Reading an antibody interface on a copper ion binding protein

The binder covers a largely helical surface of a copper ion binding protein from Clostridiaceae. One part of this surface displays a histidine, arginines and a glutamate, while the other is rich in aspartates and runs from a helix through a short loop into a strand.

Target sequence: MKKMIVIEGMSCNHCTGRVERALSELDGVVVESVSVDKKNAVIKLEKEIDESVIRQTVDDAGYDVMEIREI

Starting antibody Fv, with heavy and light variable domains: VH: QVELVQSGAEVKKPGESLKISCKGSGYTFTDYNIGWVRQAPGKGLEWMGIIRVKNGTIRYSPSFQGQVTISADKSISTAYLQWSSLKASDTAMYYCATAGETPSYFAYWGQGTLVTVSS VL: DIALTQPASVSGSPGQSITISCTGTSSDIGPLHDVSWYQQHPGKAPKLMIYDDDERPSGVSNRFSGSKSGNTASLTISGLQAEDEADYYCSSYIYRLARLVFGGGTKLTVL

This is the structural model for those sequences.
């Protein structure tokens, strides 16, 4: 199962790396992409994870989740 | 241009309460994550916790969870660190610090607030 | 429980290069962790010298460089000068725990 996370506040190359590292530490999450230009991250879920955990993880890294949708 | 100005030194007795402040300028208020760092006399740096000012999310080091309260007032661009009951072991220098939105390092530091707790 | 190990002290002569190590477990320092380095002179607030493992902020001399290999981060100071005498702290940011952790600090003496 793949999810797209719409993110505000990513303005530079270091921002994508921080988001990628934060999401990669979640058990069962594989980060496929993080894009400043598209303002999103795409993840693959290998196990069920609460959407609130994803939101908190990105928030803790210093960025705002605007939407999470299945793709 | 980011500047953090802390409240002045404090001399307190065990059991007293205390609230120290850290006022930020030079950035939009909601861009701040404000961290607090303790340094006991002659000792190293200890991360106490951080507040994301935009939404009020707070994270504490396990060593300080339940021992202090971190807060902020958006209207005056000020973060706070407070104790309900000081101990002699709380004697230390306390720094606030930030790198804006990122919590992963501290580029800008306040001047420090020396807190002395003795009977 | 997270601990970053630094040597308690390091010394060098003017003009030499020295390296300060910062070692953790794979859960503390590795590919998913951002290491920073801080310089602190006596009575002063810490100053950021390196962030994101190897990046220098504007205004920091290129004599300071950072690296990370395995579970060890290193701060290297080339062309050692008297003003480099200070305490140096590493830190690691643990994204999973949303915590920043400091090492115990290293006193650098310039002889």
């Amino acid at each position: 199962m793949k999810k797209m996370i719409v993110i505000e506040g990513m303005s530079c190359n270091h921002c994508t790396g921080r988001v990628e590292r934060a999401l990669s530490e979640l058990d069962g999450v594989v980060v496929e992409s993080v894009s400043v230009d598209k303002k999103n991250a795409v993840i693959k879920l290998e196990k069920e994870i609460d959407e609130s955990v994803i939101r908190q993880t990105v928030d803790d890294a210093g960025y705002d989740v605007m939407e999470i949708r299945e793709i | 241009q980011v500047e953090l100005v802390q409240s002045g030194a404090e001399v307190k007795k065990p059991g007293e309460s205390l609230k120290i402040s850290c006022k930020g300028s030079g950035y939009t208020f909601t861009d701040y994550n404000i961290g607090w760092v303790r340094q006991a006399p002659g000792k190293g740096l200890e991360w106490m916790g951080i507040i994301r000012v935009k939404n009020g999310t707070i994270r504490y080091s396990p060593s300080f969870q339940g021992q202090v309260t971190i807060s902020a007032d958006k209207s005056i661009s000020t973060a706070y660190l407070q104790w309900s009951s000081l101990k002699a072991s709380d004697t230390a220098m306390y720094y606030c610090a930030t790198a804006g939105e990122t919590p992963s390092y501290f580029a800008y530091w306040g001047q420090g607030t020396l807190v002395t707790v003795s009977s | 429980d997270i601990a970053l190990t630094q040597p308690a002290s390091v010394s060098g002569s003017p003009g030499q290069s020295i390296t300060i190590s910062c070692t953790g477990t794979s859960s503390d320092i590795g590919p998913l962790h951002d290491v920073s380095w801080y310089q602190q002179h006596p009575g002063k607030a810490p100053k950021l010298m390196i962030y994101d493992d190897d990046e220098r902020p504007s205004g920091v001399s290129n004599r300071f460089s950072g690296s990370k290999s395995g579970n060890t981060a290193s701060l290297t100071i080339s062309g050692l000068q008297a003003e480099d005498e200070a305490d140096y702290y590493c830190s690691s940011y643990i994204y999973r725990l949303a915590r920043l952790v400091f090492g115990g600090g290293t006193k650098l003496t310039v002889l």

Numbering is sequential along each chain and follows no antibody scheme. Initially, the light chain mainly faces target His14 through Glu25, and the heavy chain mainly faces target Asp59 through Asp64. All structures and changes in binding described here are computed, not measured. Each variant is compared with the reference, meaning the best design so far.

Heavy R52W, in CDR-H2, is predicted to be severely damaging. In the reference, heavy Arg52 forms salt bridges with target Asp59 and Asp64 and hydrogen bonds to the backbone of target Gly62. Tryptophan yields no reliable model of the complex, plausibly because a rigid, neutral ring cannot replace a positive group shared between carboxylates.

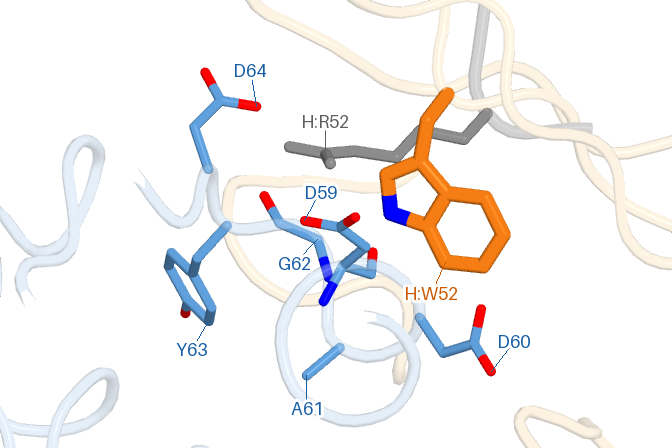
Heavy R52W beside target Asp59, Gly62 and Asp64, with the old side chain in gray, the new one in orange and target residues in blue. Dashes in these pictures mark polar contacts in a single prediction; the description keeps to bonds found in a majority of the models.

Heavy T28S, in CDR-H1, is predicted to be tolerated, ranking about level with the reference. Neither threonine nor serine makes a lasting contact with the target, so the lost methyl group seems to matter little. The reference stays the same.

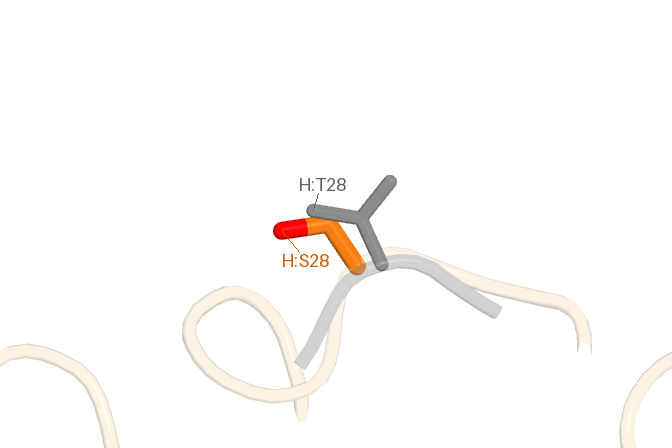
Heavy T28S, with no target residue near enough to be drawn.

With light D52Y, computed binding goes down sharply. Light Asp52, in CDR-L2, hydrogen bonds to target His14 and pairs with the positive charge of target Arg18. Tyrosine removes the negative charge and adds a large ring, either of which could explain why the variant cannot be placed on the target with confidence.

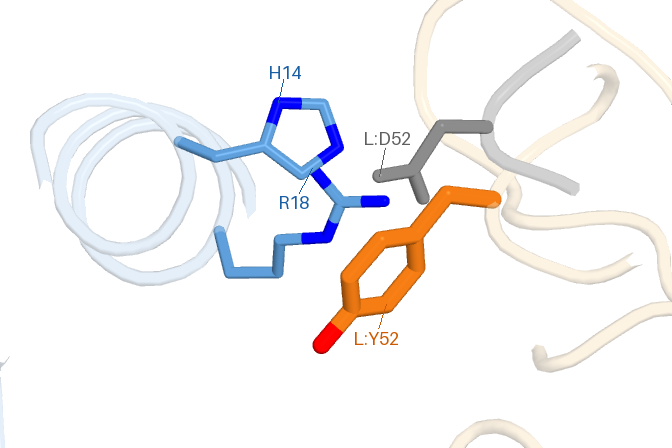
Light D52Y with target His14 and Arg18.

Light D34E, in CDR-L1, leaves computed binding essentially unchanged. The aspartate forms a salt bridge with target Arg21, and the longer glutamate reaches target Arg18 as well. Meanwhile, the backbone of light Arg96 loses its hydrogen bond to target Glu25. Gain and loss may offset each other, and the change is not kept.

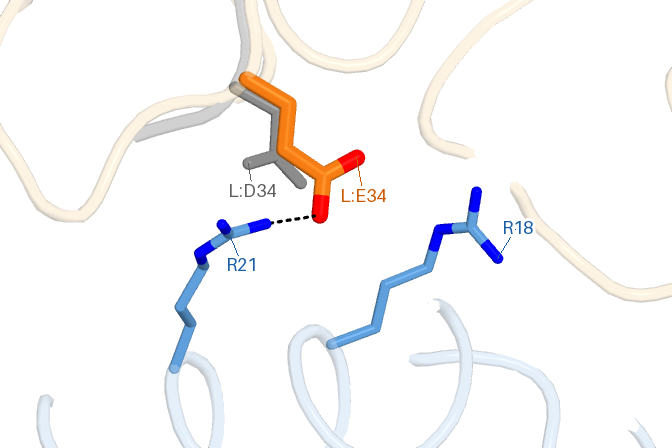
Light D34E with target Arg18 and Arg21.

The heavy P103Q variant ranks far lower. Heavy Pro103, in CDR-H3, rests against target Ala61, whereas glutamine gives no dependable bound structure. Proline offers a compact nonpolar surface and restricts the backbone, so a flexible polar replacement may disturb both the fit and the shape of the loop.

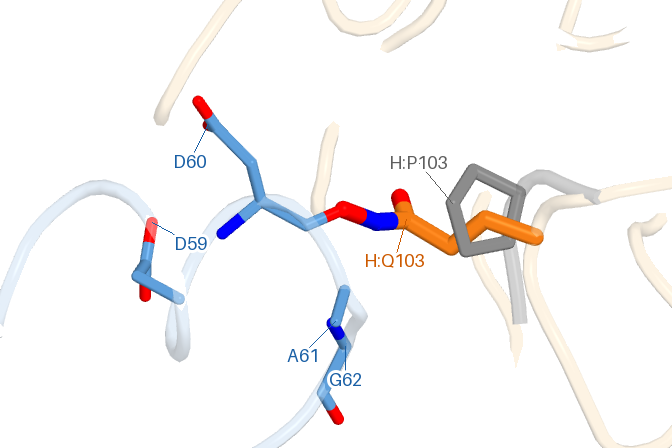
Heavy P103Q near target Asp59, Asp60, Ala61 and Gly62.

Light Y95E, in CDR-L3, is predicted to be highly damaging. Light Tyr95 lies along a target helix, touching Arg18, Arg21, Ala22 and Glu25. Glutamate might seem a good partner for those arginines, but its binding arrangement is unresolved. The inference is that a negative charge cannot stand in for the broad surface of the ring.

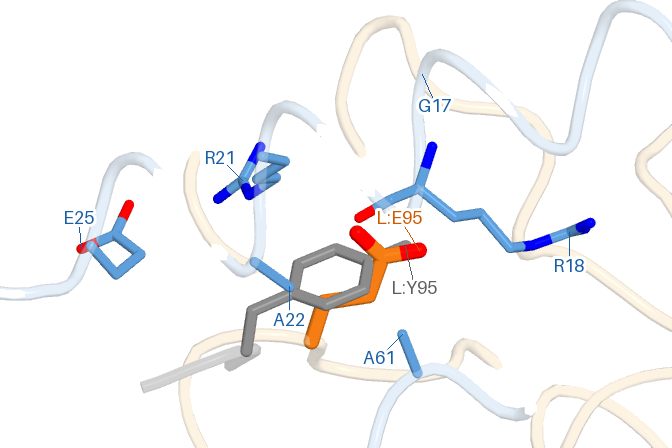
Light Y95E beside target Arg18, Arg21, Ala22 and Glu25.

Light D52K ranks far below the reference. The change removes the carboxylate that engages target His14 and Arg18 and puts a longer, positive side chain in its place. Repulsion from that arginine is a reasonable suspicion, although there is no trustworthy model of the lysine's contacts, and neutral tyrosine also fares badly here.

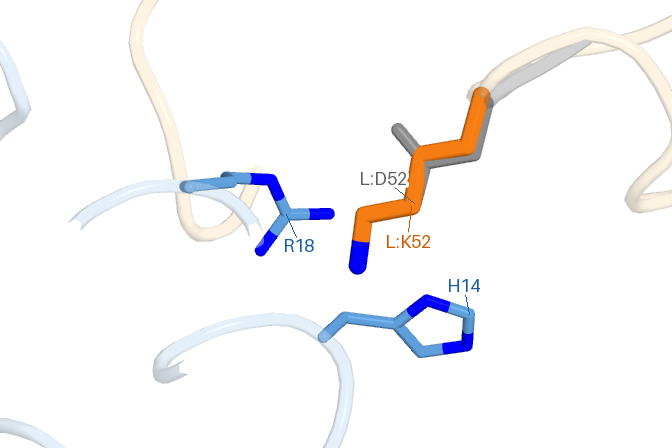
Light D52K, laid onto the reference pose, with target His14 and Arg18.

Heavy Y105F, in CDR-H3, is predicted to be tolerated, with no clear gain or loss. Both rings only graze target Arg18, which suggests that the tyrosine hydroxyl contributes little at the interface. The reference retains tyrosine.

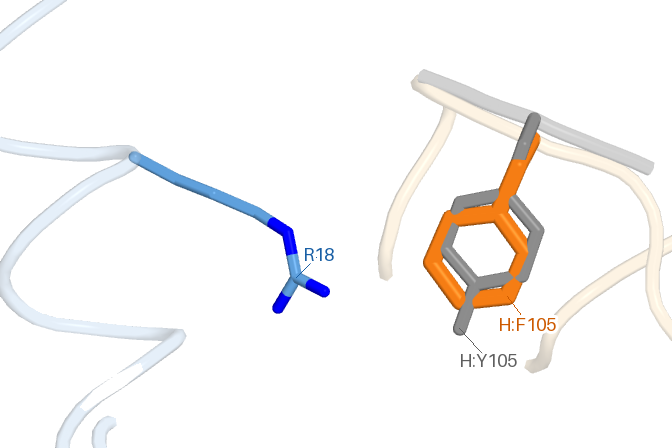
Heavy Y105F with target Arg18.

Computed binding drops steeply with heavy R59T. Heavy Arg59, in CDR-H2, makes a salt bridge with target Asp60. Threonine is short and uncharged, so it cannot supply that pairing, and this loss probably explains why no convincing complex emerges.

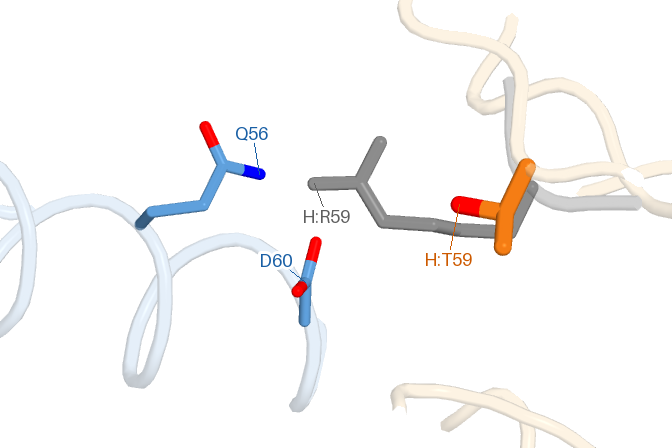
Heavy R59T with target Gln56 and Asp60.

Light H33Y, in CDR-L1, is predicted to be advantageous and becomes the new reference. The histidine only brushes target Arg21 and Glu25, whereas tyrosine settles against Arg21. Aromatic rings suit the flat guanidinium group and aliphatic stem of arginine, which may explain the gain. Other contacts shift too: light Asp52 now lies against target His14, while light Leu32 loses its packing with target Arg21 and Ser24, as does heavy Thr102 with target Arg18.

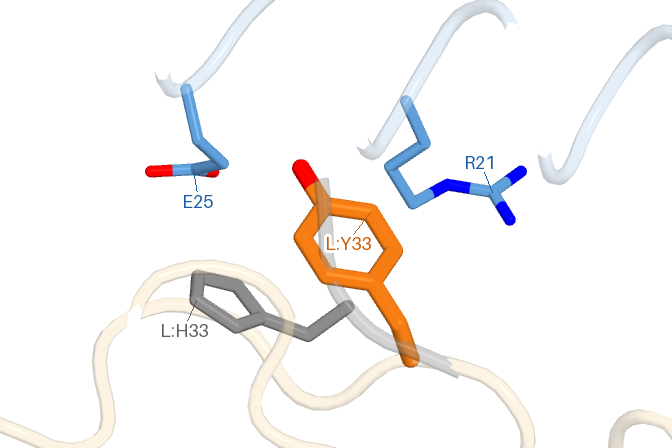
Light H33Y with target Arg21 and Glu25.

Heavy R52W, now made alongside light Tyr33, again ranks far lower. In this reference, heavy Arg52 keeps its links to target Asp59, Gly62 and Asp64 and also touches target Tyr63. Tryptophan once more leaves the bound arrangement uncertain, so the light chain gain apparently cannot compensate for this replacement.

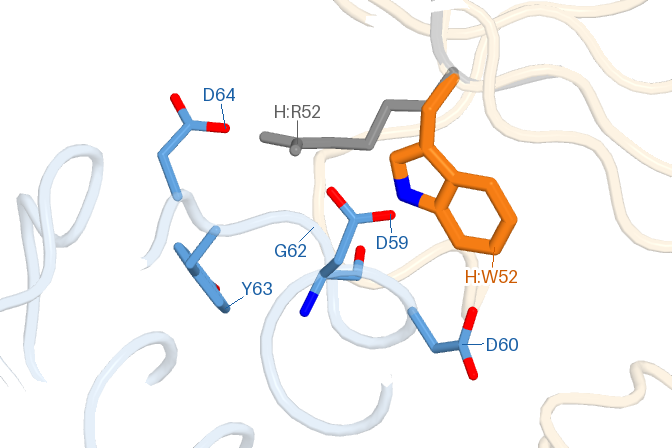
Heavy R52W, laid onto the reference pose, near target Asp59, Gly62, Tyr63 and Asp64.

Light D52H is predicted to be strongly damaging. The aspartate lies against target His14, hydrogen bonds to it and forms a salt bridge with target Arg18, while the histidine variant has no reliable placement. Tyrosine, lysine and histidine are all larger than aspartate and all lack its negative charge, so these variants cannot separate the effects of size and charge.

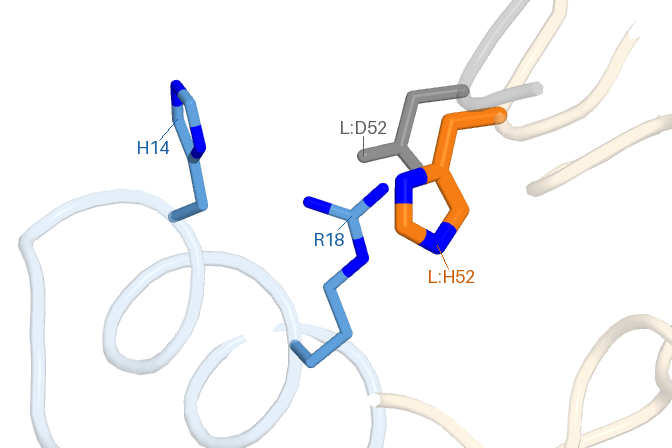
Light D52H with target His14 and Arg18.

Light Y95A sends computed binding far down. The tyrosine covers target Arg18, Arg21 and Ala22 in the current reference, and cutting it back to a methyl group leaves no well-defined complex. Since alanine and glutamate both fare poorly, loss of the ring's packing is the simplest shared explanation.

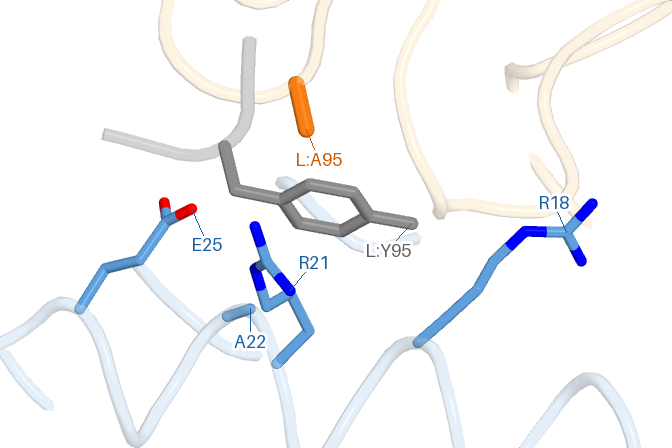
Light Y95A with target Arg18, Arg21, Ala22 and Glu25.

The heavy N55F variant, altered in CDR-H2, ranks much lower. Heavy Asn55 hydrogen bonds to target Asp59, which a phenylalanine side chain cannot do. The new contacts cannot be modelled with confidence, but a bulky nonpolar ring is probably a poor neighbor for this carboxylate.

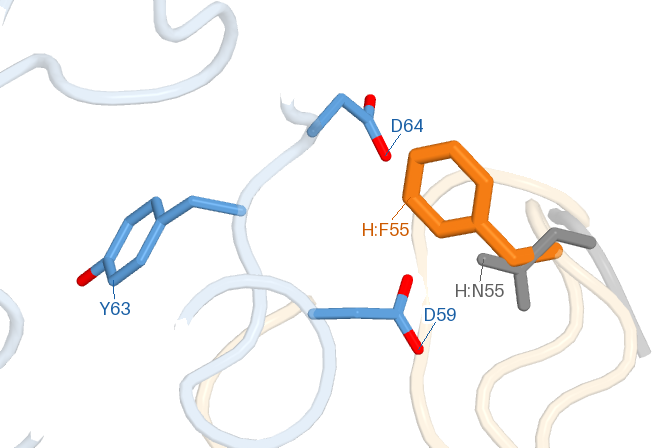
Heavy N55F, laid onto the reference pose, with target Asp59, Tyr63 and Asp64.

Light G30R, in CDR-L1, ranks about the same as the reference and is not carried forward. Neither glycine nor arginine holds a contact with the target. Elsewhere, heavy Arg52 gains a hydrogen bond to the backbone of target Tyr63, and heavy Thr102 returns to target Arg18. Extra contacts in a model thus need not raise its rank.

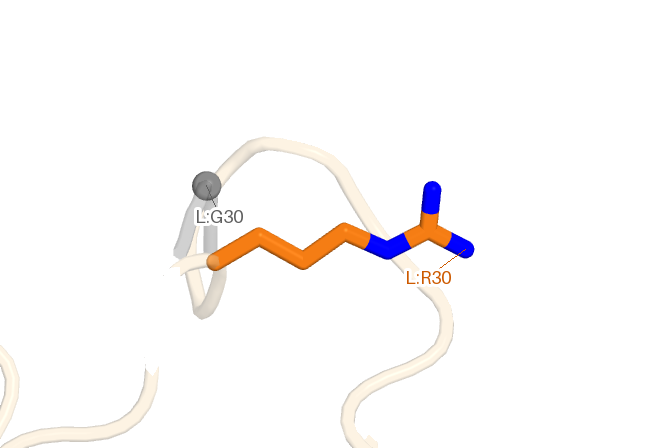
Light G30R, with no target residue near enough to be drawn.

With heavy E101R, in CDR-H3, computed binding goes up, and the change joins light H33Y in the reference. The glutamate only skims target Ala61 and Gly62. Arginine lies against target Gly9, Gly62 and Tyr63, hydrogen bonds to the Gly62 backbone and forms a salt bridge with target Asp64. Reversing the charge beside an acidic patch likely helps, as may the longer reach. Heavy Arg52 also gains a bond to the target Tyr63 backbone, and heavy Thr102 meets target Arg18, but both occur with light G30R without benefit. One possible cost is that heavy Asp31 now sits near the like charge of target Asp64.

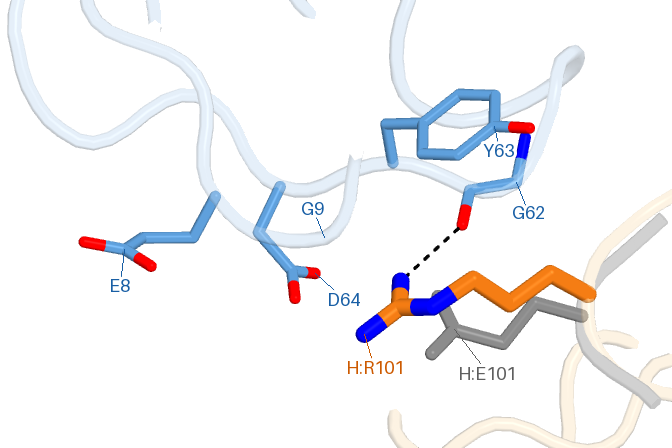
Heavy E101R with target Glu8, Gly9, Gly62, Tyr63 and Asp64.

Heavy T57R, in CDR-H2, ranks higher and is added to the reference. Threonine offers a hydrogen bond to target Asp59. Arginine instead forms salt bridges with target Asp59 and Asp60, and it both rests against and hydrogen bonds to target Gln56. A long, positive side chain appears to engage this acidic helix more fully than a short hydroxyl-bearing one.

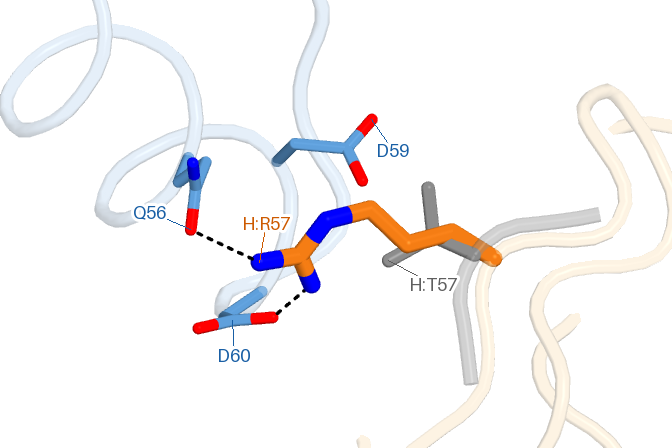
Heavy T57R with target Gln56, Asp59 and Asp60.

Heavy R59K is predicted to be tolerated, ranking about level, and the reference keeps arginine. Lysine preserves the salt bridge with target Asp60, while light Tyr95 regains contact with target Glu25. Set beside the threonine result, this suggests that a long, positive side chain is what matters here, although the two variants start from different references.

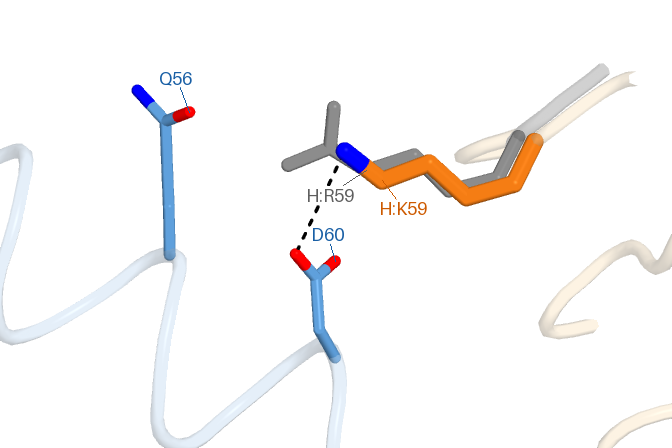
Heavy R59K with target Gln56 and Asp60.

The best design overall is light H33Y + heavy E101R + heavy T57R. It ranks far higher than the starting design, and its interface is predicted with confidence.

Final sequence: VH: QVELVQSGAEVKKPGESLKISCKGSGYTFTDYNIGWVRQAPGKGLEWMGIIRVKNGRIRYSPSFQGQVTISADKSISTAYLQWSSLKASDTAMYYCATAGRTPSYFAYWGQGTLVTVSS VL: DIALTQPASVSGSPGQSITISCTGTSSDIGPLYDVSWYQQHPGKAPKLMIYDDDERPSGVSNRFSGSKSGNTASLTISGLQAEDEADYYCSSYIYRLARLVFGGGTKLTVL

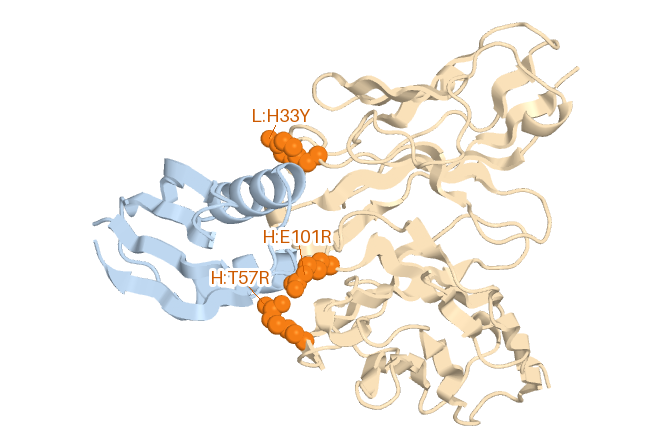
The whole final complex, with the target in pale blue, the binder in pale orange and the side chains that differ from the start as orange spheres.

On the acidic patch formed by target Asp59, Asp60 and Asp64, the predictions favor long, positive side chains: arginine at heavy positions 52, 57 and 101, and arginine or lysine at heavy position 59. They also favor keeping the small hydrogen bond donor heavy Asn55, and the compact heavy Pro103 against target Ala61. Around target His14, Arg18 and Arg21, they favor acidic and aromatic partners: aspartate at light position 52, aspartate or glutamate at light position 34, and tyrosine at light positions 33 and 95.

Heavy positions 28 and 105 and light position 30 make little or no contact and accept the changes tried without benefit. The predictions argue against breaking the charge pairs, placing bulky rings at the polar contacts of heavy Arg52, heavy Asn55 or light Asp52, and giving up the packing of heavy Pro103 or light Tyr95.